Student: The target is a RING-type E3 ubiquitin transferase from rosids: MANATPPGSSLGLDPNAINNLPIILHTKGEETECCICLGVFEDEEMVKVLPQCNHIYHSQCVDKWLGSQSSCPLCRACLNPFTSPLL

The starting minibinder is: GEEEEEEERIIKKLRRYARVNVDLLMNILSNAHSKSELEEYLEDFEEAQHNLYENYPEYYKNKKAREELEKFNEVIDEARKEIEELLEQ

Modelled complex:
Amino acid sequence: MANATPPGSSLGLDPNAINNLPIILHTKGEETECCICLGVFEDEEMVKVLPQCNHIYHSQCVDKWLGSQSSCPLCRACLNPFTSPLL
Amino acid sequence: GEEEEEEERIIKKLRRYARVNVDLLMNILSNAHSKSELEEYLEDFEEAQHNLYENYPEYYKNKKAREELEKFNEVIDEARKEIEELLEQ
């Protein structure tokens, strides 16, 4: 309940965490466009996968988002590894 | 029926996309950016708007979906105005 933590808890992921997120080749049959730029994923395009929910994005799109938000744009699942959840 | 379920799914998707772009705008407005970064963000919003119309042309025939597209366009138009004001400073 208490959300009065310092500003650091509302920041996005640090650059190393962002760069270490998994990258895969897009295959037809998954999501067809990036929800951020609405651009269609090309066959065999490199896409970034958010591990909590497995949603995919263009790296250049989601990296901008993750710089200020530590959650999936589509489902808001928290991506901050080793973050201690409140009980 | 089945057409109404597909329409609802599309409307929910468009609302979600609009929410993502509102959140992007709020992030831009909350942080310091260089003028070149702001110009890049303008291009990004314009590209998203273009892709929306290019990817979902059938939505202009559906009244509810068209209303959601118009709300998205209003968000993009507001984002452009806010960023242009920052660039003028």

None of these binders has been made or tested, so structures and outcomes alike are predictions.

How would you characterise the impact of L to Y at binder position 52 on the bound state?

Tutor: The bound state is predicted to be destabilised. L52, in the binder's second helix, rests against target L38, and with tyrosine there is no reliable model of the complex. The larger ring may not fit. The starting design remains the incumbent.

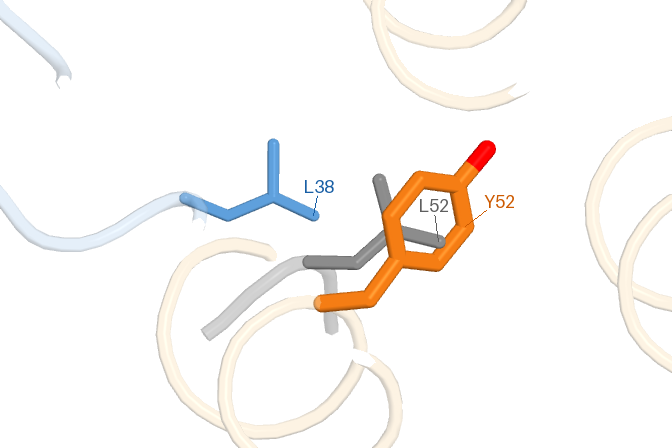
L to Y at position 52 beside target L38, with the old side chain gray, the new one orange and the target blue. Each close-up shows one of several predicted models, with close polar atoms joined by dashes; the text goes by what most predictions agree on, which may be fewer bonds.

Student: Does Y to I at position 17 reduce binding to the target?

Tutor: No, predicted binding roughly holds, though the change is not adopted. Y17, in the binder's first helix, hydrogen-bonds to target E33 and lies against E33, C35 and L38. Isoleucine keeps only the L38 contact, which suggests that covering this hydrophobic residue is the more important job.

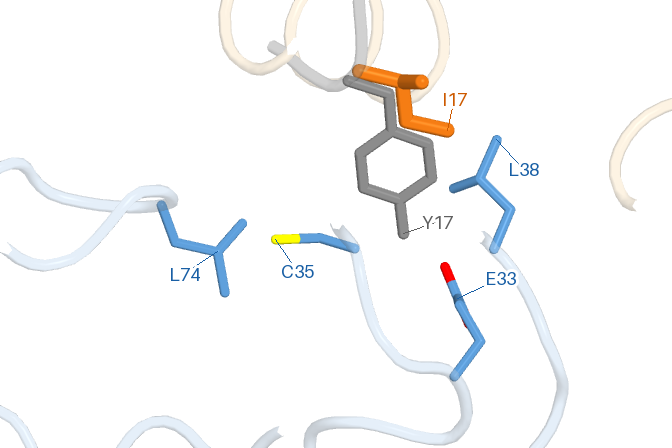
Y to I at position 17, with target E33, C35, L38 and L74.

Student: Is V to P at position 20 tolerated without loss of affinity?

Tutor: No, predicted affinity falls sharply. Binder V20 nestles against target C35 and P73, whereas the mutant cannot be placed with confidence. Proline lacks the backbone hydrogen that a helix needs, so it probably distorts the first helix where it meets the target.

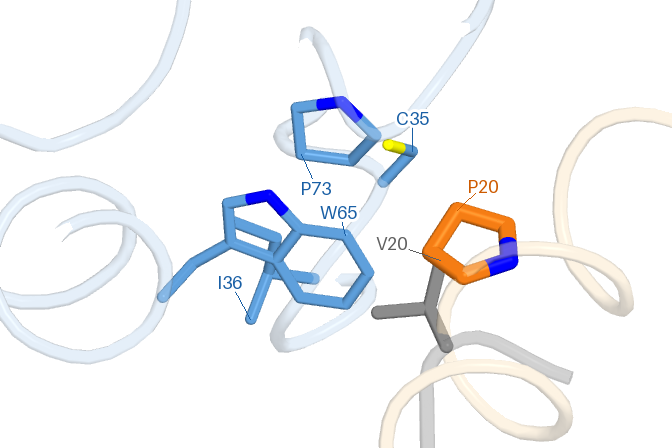
V to P at position 20, with target C35, I36, W65 and P73.

Student: Does N to Q at position 31 strengthen the binder's hold on the target?

Tutor: Yes, it strengthens predicted binding, and this mutant becomes the incumbent. N31, in a binder loop, has no lasting contact with the target. Glutamine, one carbon longer, just grazes target P7, S9 and S68, while binder Y56 settles against target E33. The extra reach may help, although such light contacts explain little.

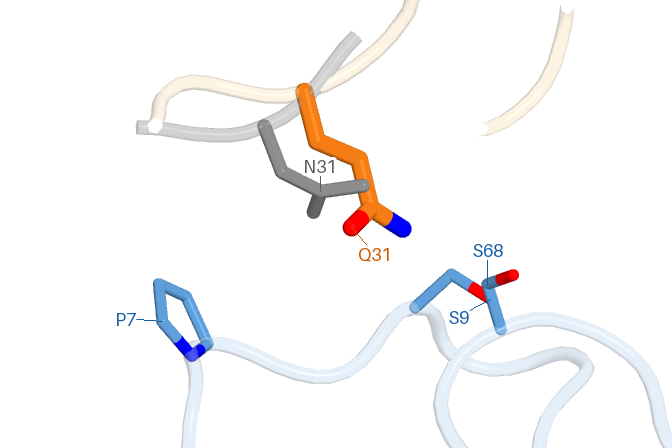
N to Q at position 31, with target P7, S9 and S68.

Student: What does V to I at position 20 do to the bound state?

Tutor: The modelled bound state is greatly destabilised. Valine fits against target C35 and P73, but isoleucine yields no dependable arrangement of the complex. Since isoleucine is also hydrophobic and branched, I infer that there is little room for its extra carbon.

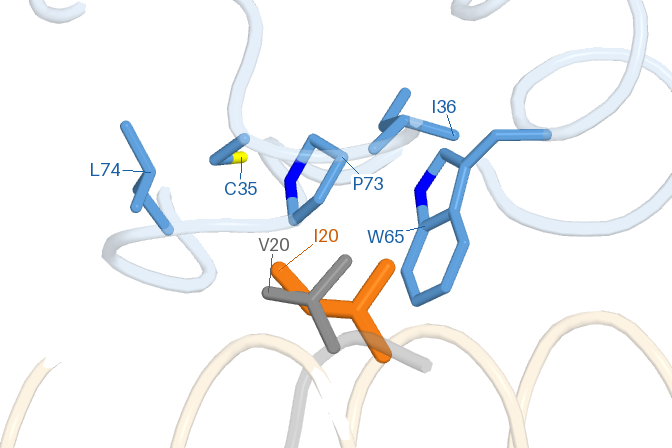
V to I at position 20, with target C35, I36, W65, P73 and L74.

Student: Does N to Q at position 21 reduce binding?

Tutor: No, it increases predicted binding, and the change joins Q31 in the incumbent. Binder N21, in the first helix, only brushes target C35 and I36. Glutamine hydrogen-bonds to the I36 backbone, presumably because its amide reaches further. Binder L24 also meets I36, and binder Q31 hydrogen-bonds to target S68. The gain comes despite some lost contacts, including the salt bridge from binder K13 to target E33.

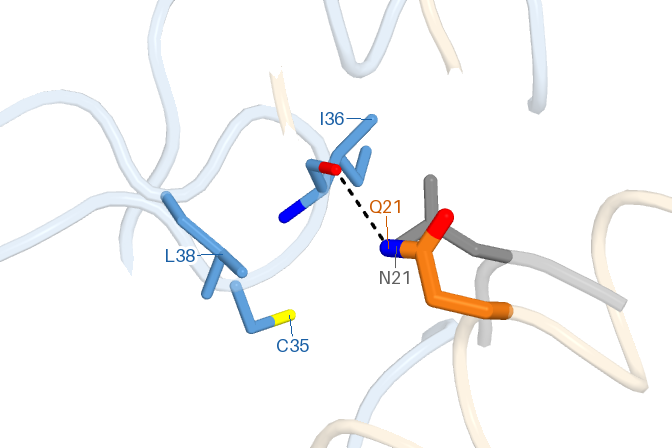
N to Q at position 21, with target C35, I36 and L38.

Student: Are V to K at position 20, L to I at position 24 and E to S at position 40 tolerated together?

Tutor: No, much of the predicted affinity is lost. In the incumbent, V20 touches target C35, P73 and L74, L24 touches target I36 and W65, and E40 forms a salt bridge with target K64. The mutant has no trustworthy placement. Burying a charged lysine in valine's hydrophobic site is a plausible cause, but the effects of the changes cannot be separated.

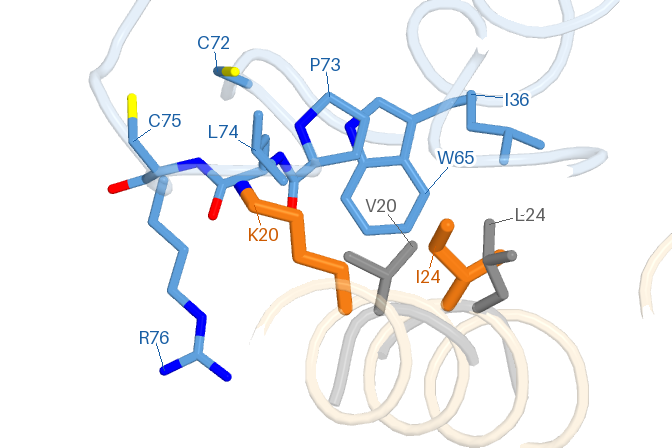
V to K at position 20 and L to I at position 24, laid onto the incumbent's pose, with target I36, W65 and C72 through R76.

Student: Do R to E at position 16, E to S at position 40 and E to K at position 84 strengthen the binder's hold?

Tutor: Yes, computed binding strengthens, and all three enter the incumbent. In the first helix, glutamate leans on target L74 as arginine does. In the second, serine gives up the salt bridge to target K64 and hardly reaches it. Position 84, in the fourth helix, makes no persistent target contact either way. Less positive charge near target R76 might help, but the contacts do not explain the gain, and no single change can take the credit.

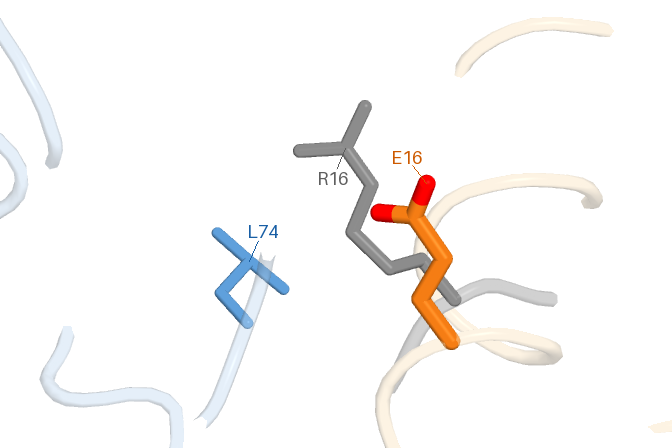
R to E at position 16, with target L74.

Student: How do E to R at position 3, Y to I at position 17 and N to I at position 27 affect the bound state?

Tutor: It is strongly destabilised in the prediction. All three lie in the first helix, where position 3 stays clear of the target. I17 again keeps only target L38. I27 still touches target Q69, but loses asparagine's contact with W65 and its hydrogen bonds to S68 and Q69. Binder Q31 also loses its bond to S68, although binder Y41 gains one. The change at 17 is about neutral alone in the starting design, so suspicion falls on removing the amide at 27, without proof.

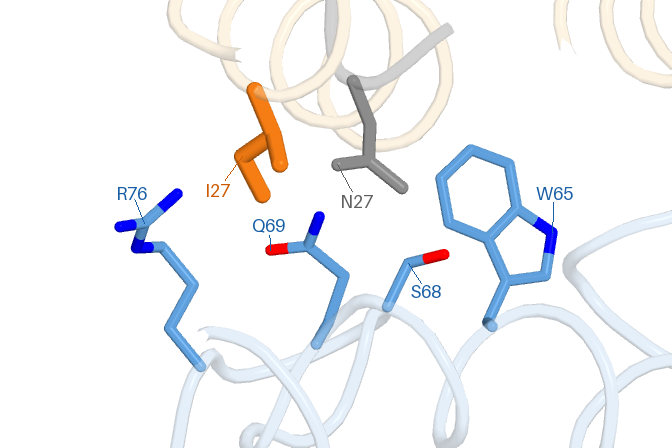
N to I at position 27, with target W65, S68, Q69 and R76.

Student: In the present incumbent, does V to I at position 20 reduce binding?

Tutor: Yes, it reduces predicted binding. This time isoleucine sits against target C35, P73 and L74, just like valine. However, binder N27 leaves target W65, and binder Q31 loses its hydrogen bond to target S68. The added bulk may nudge the helix out of position.

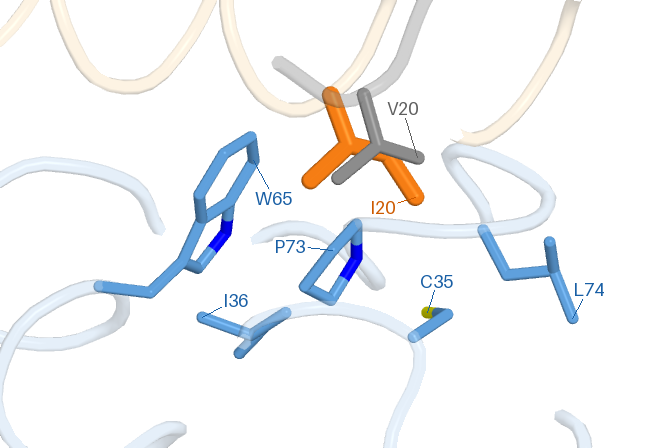
V to I at position 20, among target C35, I36, W65, P73 and L74.

Student: Is L to H at position 52 tolerated without loss of affinity?

Tutor: No, affinity is expected to drop. Histidine keeps leucine's contact with target L38, but binder Y56 no longer lies against target E33. Taken with the tyrosine mutant, this suggests that an aliphatic side chain suits the spot better than a ring bearing polar atoms.

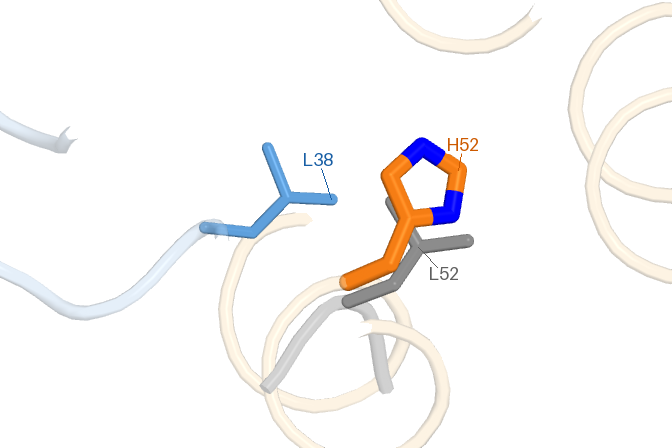
L to H at position 52, with target L38.

Student: Does R to N at position 19 strengthen how the binder holds on?

Tutor: No, predicted binding gets far weaker. From the first helix, R19 hydrogen-bonds to the backbone of target P73 and L74 and lies alongside target R76, despite their like charges. Asparagine keeps none of this, probably because it is too short to span the gap.

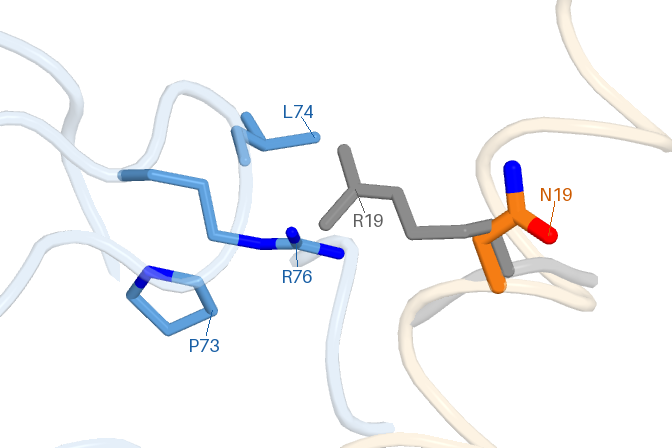
R to N at position 19, with target P73, L74 and R76.

Student: How would you characterise the impact of F to Y at position 72?

Tutor: The computed bound state is destabilised. Either ring reaches target L38 from the binder's fourth helix, but in the mutant, binder L24 loses touch with target I36. The added hydroxyl may sit poorly in hydrophobic surroundings and shift the helices.

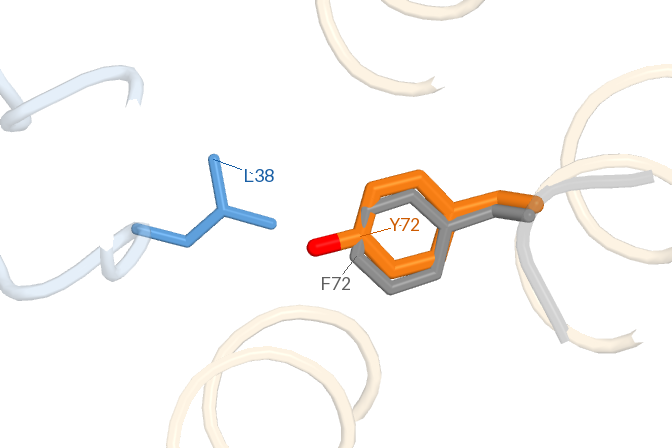
F to Y at position 72, with target L38.

Student: Does D to L at position 44 reduce binding?

Tutor: Yes, modelled binding is reduced. D44, in the second helix, forms a salt bridge with target K64. Leucine trades that for contact with target I36 and C37. Although other contacts appear, binder L24 loses target I36, and binder N27 loses target W65 and S68. The new hydrophobic contact apparently cannot repay the lost charge pairing and the disturbance nearby.

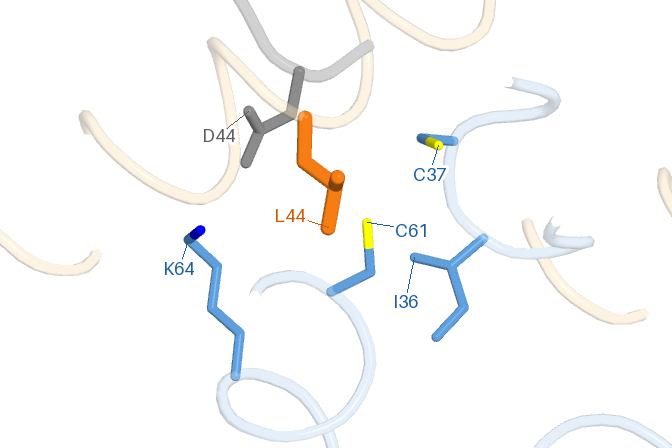
D to L at position 44, with target I36, C37, C61 and K64.

Student: Are K to E at position 13, R to K at position 19 and A to E at position 32 tolerated?

Tutor: No, the predicted loss of affinity is large. Binder position 13 loses a faint contact with target E33, and loop position 32 has no stable contact before or after. K19 stays near the positive charge of target R76 but lacks arginine's hydrogen bonds to the P73 and L74 backbone. Like the asparagine mutant, this points to a need for arginine's guanidinium group, though the other changes may contribute.

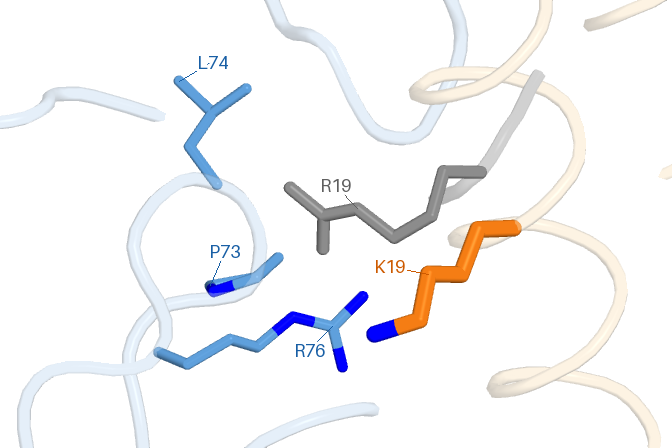
R to K at position 19, with target P73, L74 and R76.

Student: Do D to F at position 23, A to M at position 32 and N to D at position 51 strengthen binding?

Tutor: No, binding is predicted to be much weaker. Binder D23 rests on target W65 and forms a salt bridge with R76, while binder A32 is off the interface. Binder N51 hydrogen-bonds to the backbone of target C37 and touches L38 and G39. Phenylalanine cannot form a salt bridge, and aspartate cannot donate a hydrogen bond as asparagine can. Either could matter, but the mutant gives no convincing complex to inspect.

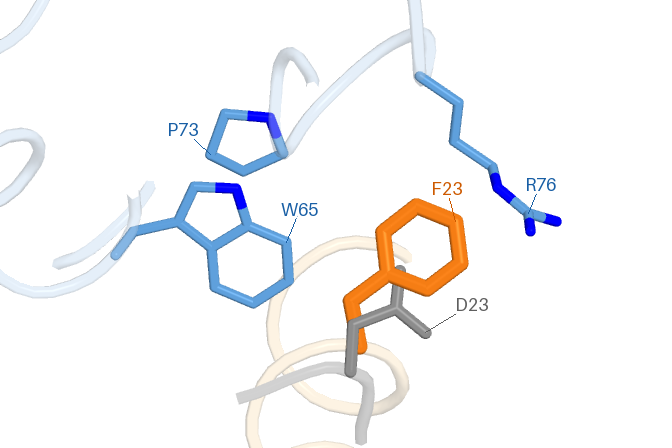
D to F at position 23, with target W65, P73 and R76.

Student: Which design comes out best overall?

Tutor: The incumbent, with R to E at position 16, N to Q at positions 21 and 31, E to S at position 40 and E to K at position 84. Its interface is confidently modelled, and it is predicted to bind far better than the starting design: GEEEEEEERIIKKLREYARVQVDLLMNILSQAHSKSELESYLEDFEEAQHNLYENYPEYYKNKKAREELEKFNEVIDEARKEIKELLEQ

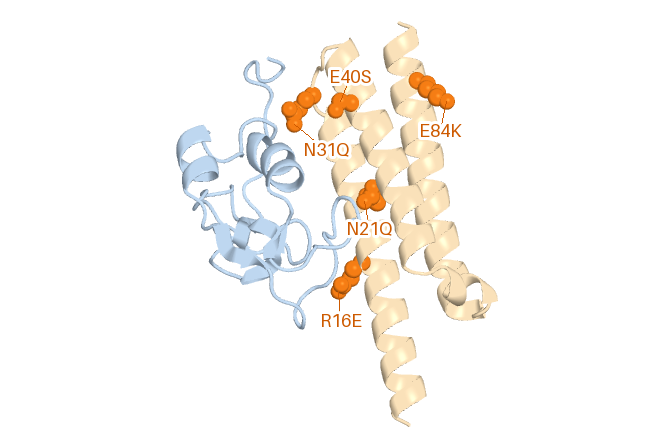
The final complex, with the target pale blue, the binder pale orange and the side chains that differ from the start as orange spheres.

Student: So what does this target want from a binder?

Tutor: The predictions favor closely fitted hydrophobic side chains: valine at 20 against target C35, P73 and L74, and leucine at 52 and phenylalanine at 72 against target L38. Binder L24 covers target I36 and W65, while position 17 appears to accept tyrosine or isoleucine.

Around these, they favor polar groups with enough reach: arginine at 19 and glutamine at 21 for the target's backbone, glutamine at 31 for target S68, and aspartate at 44 for target K64. Binder D23, N27 and N51 also look worth keeping, though that evidence comes from combined changes.

They argue against proline, extra bulk and probably charge at 20, polar rings at 52 and 72, shorter side chains at 19, and trading the salt bridge at 44 for hydrophobic contact.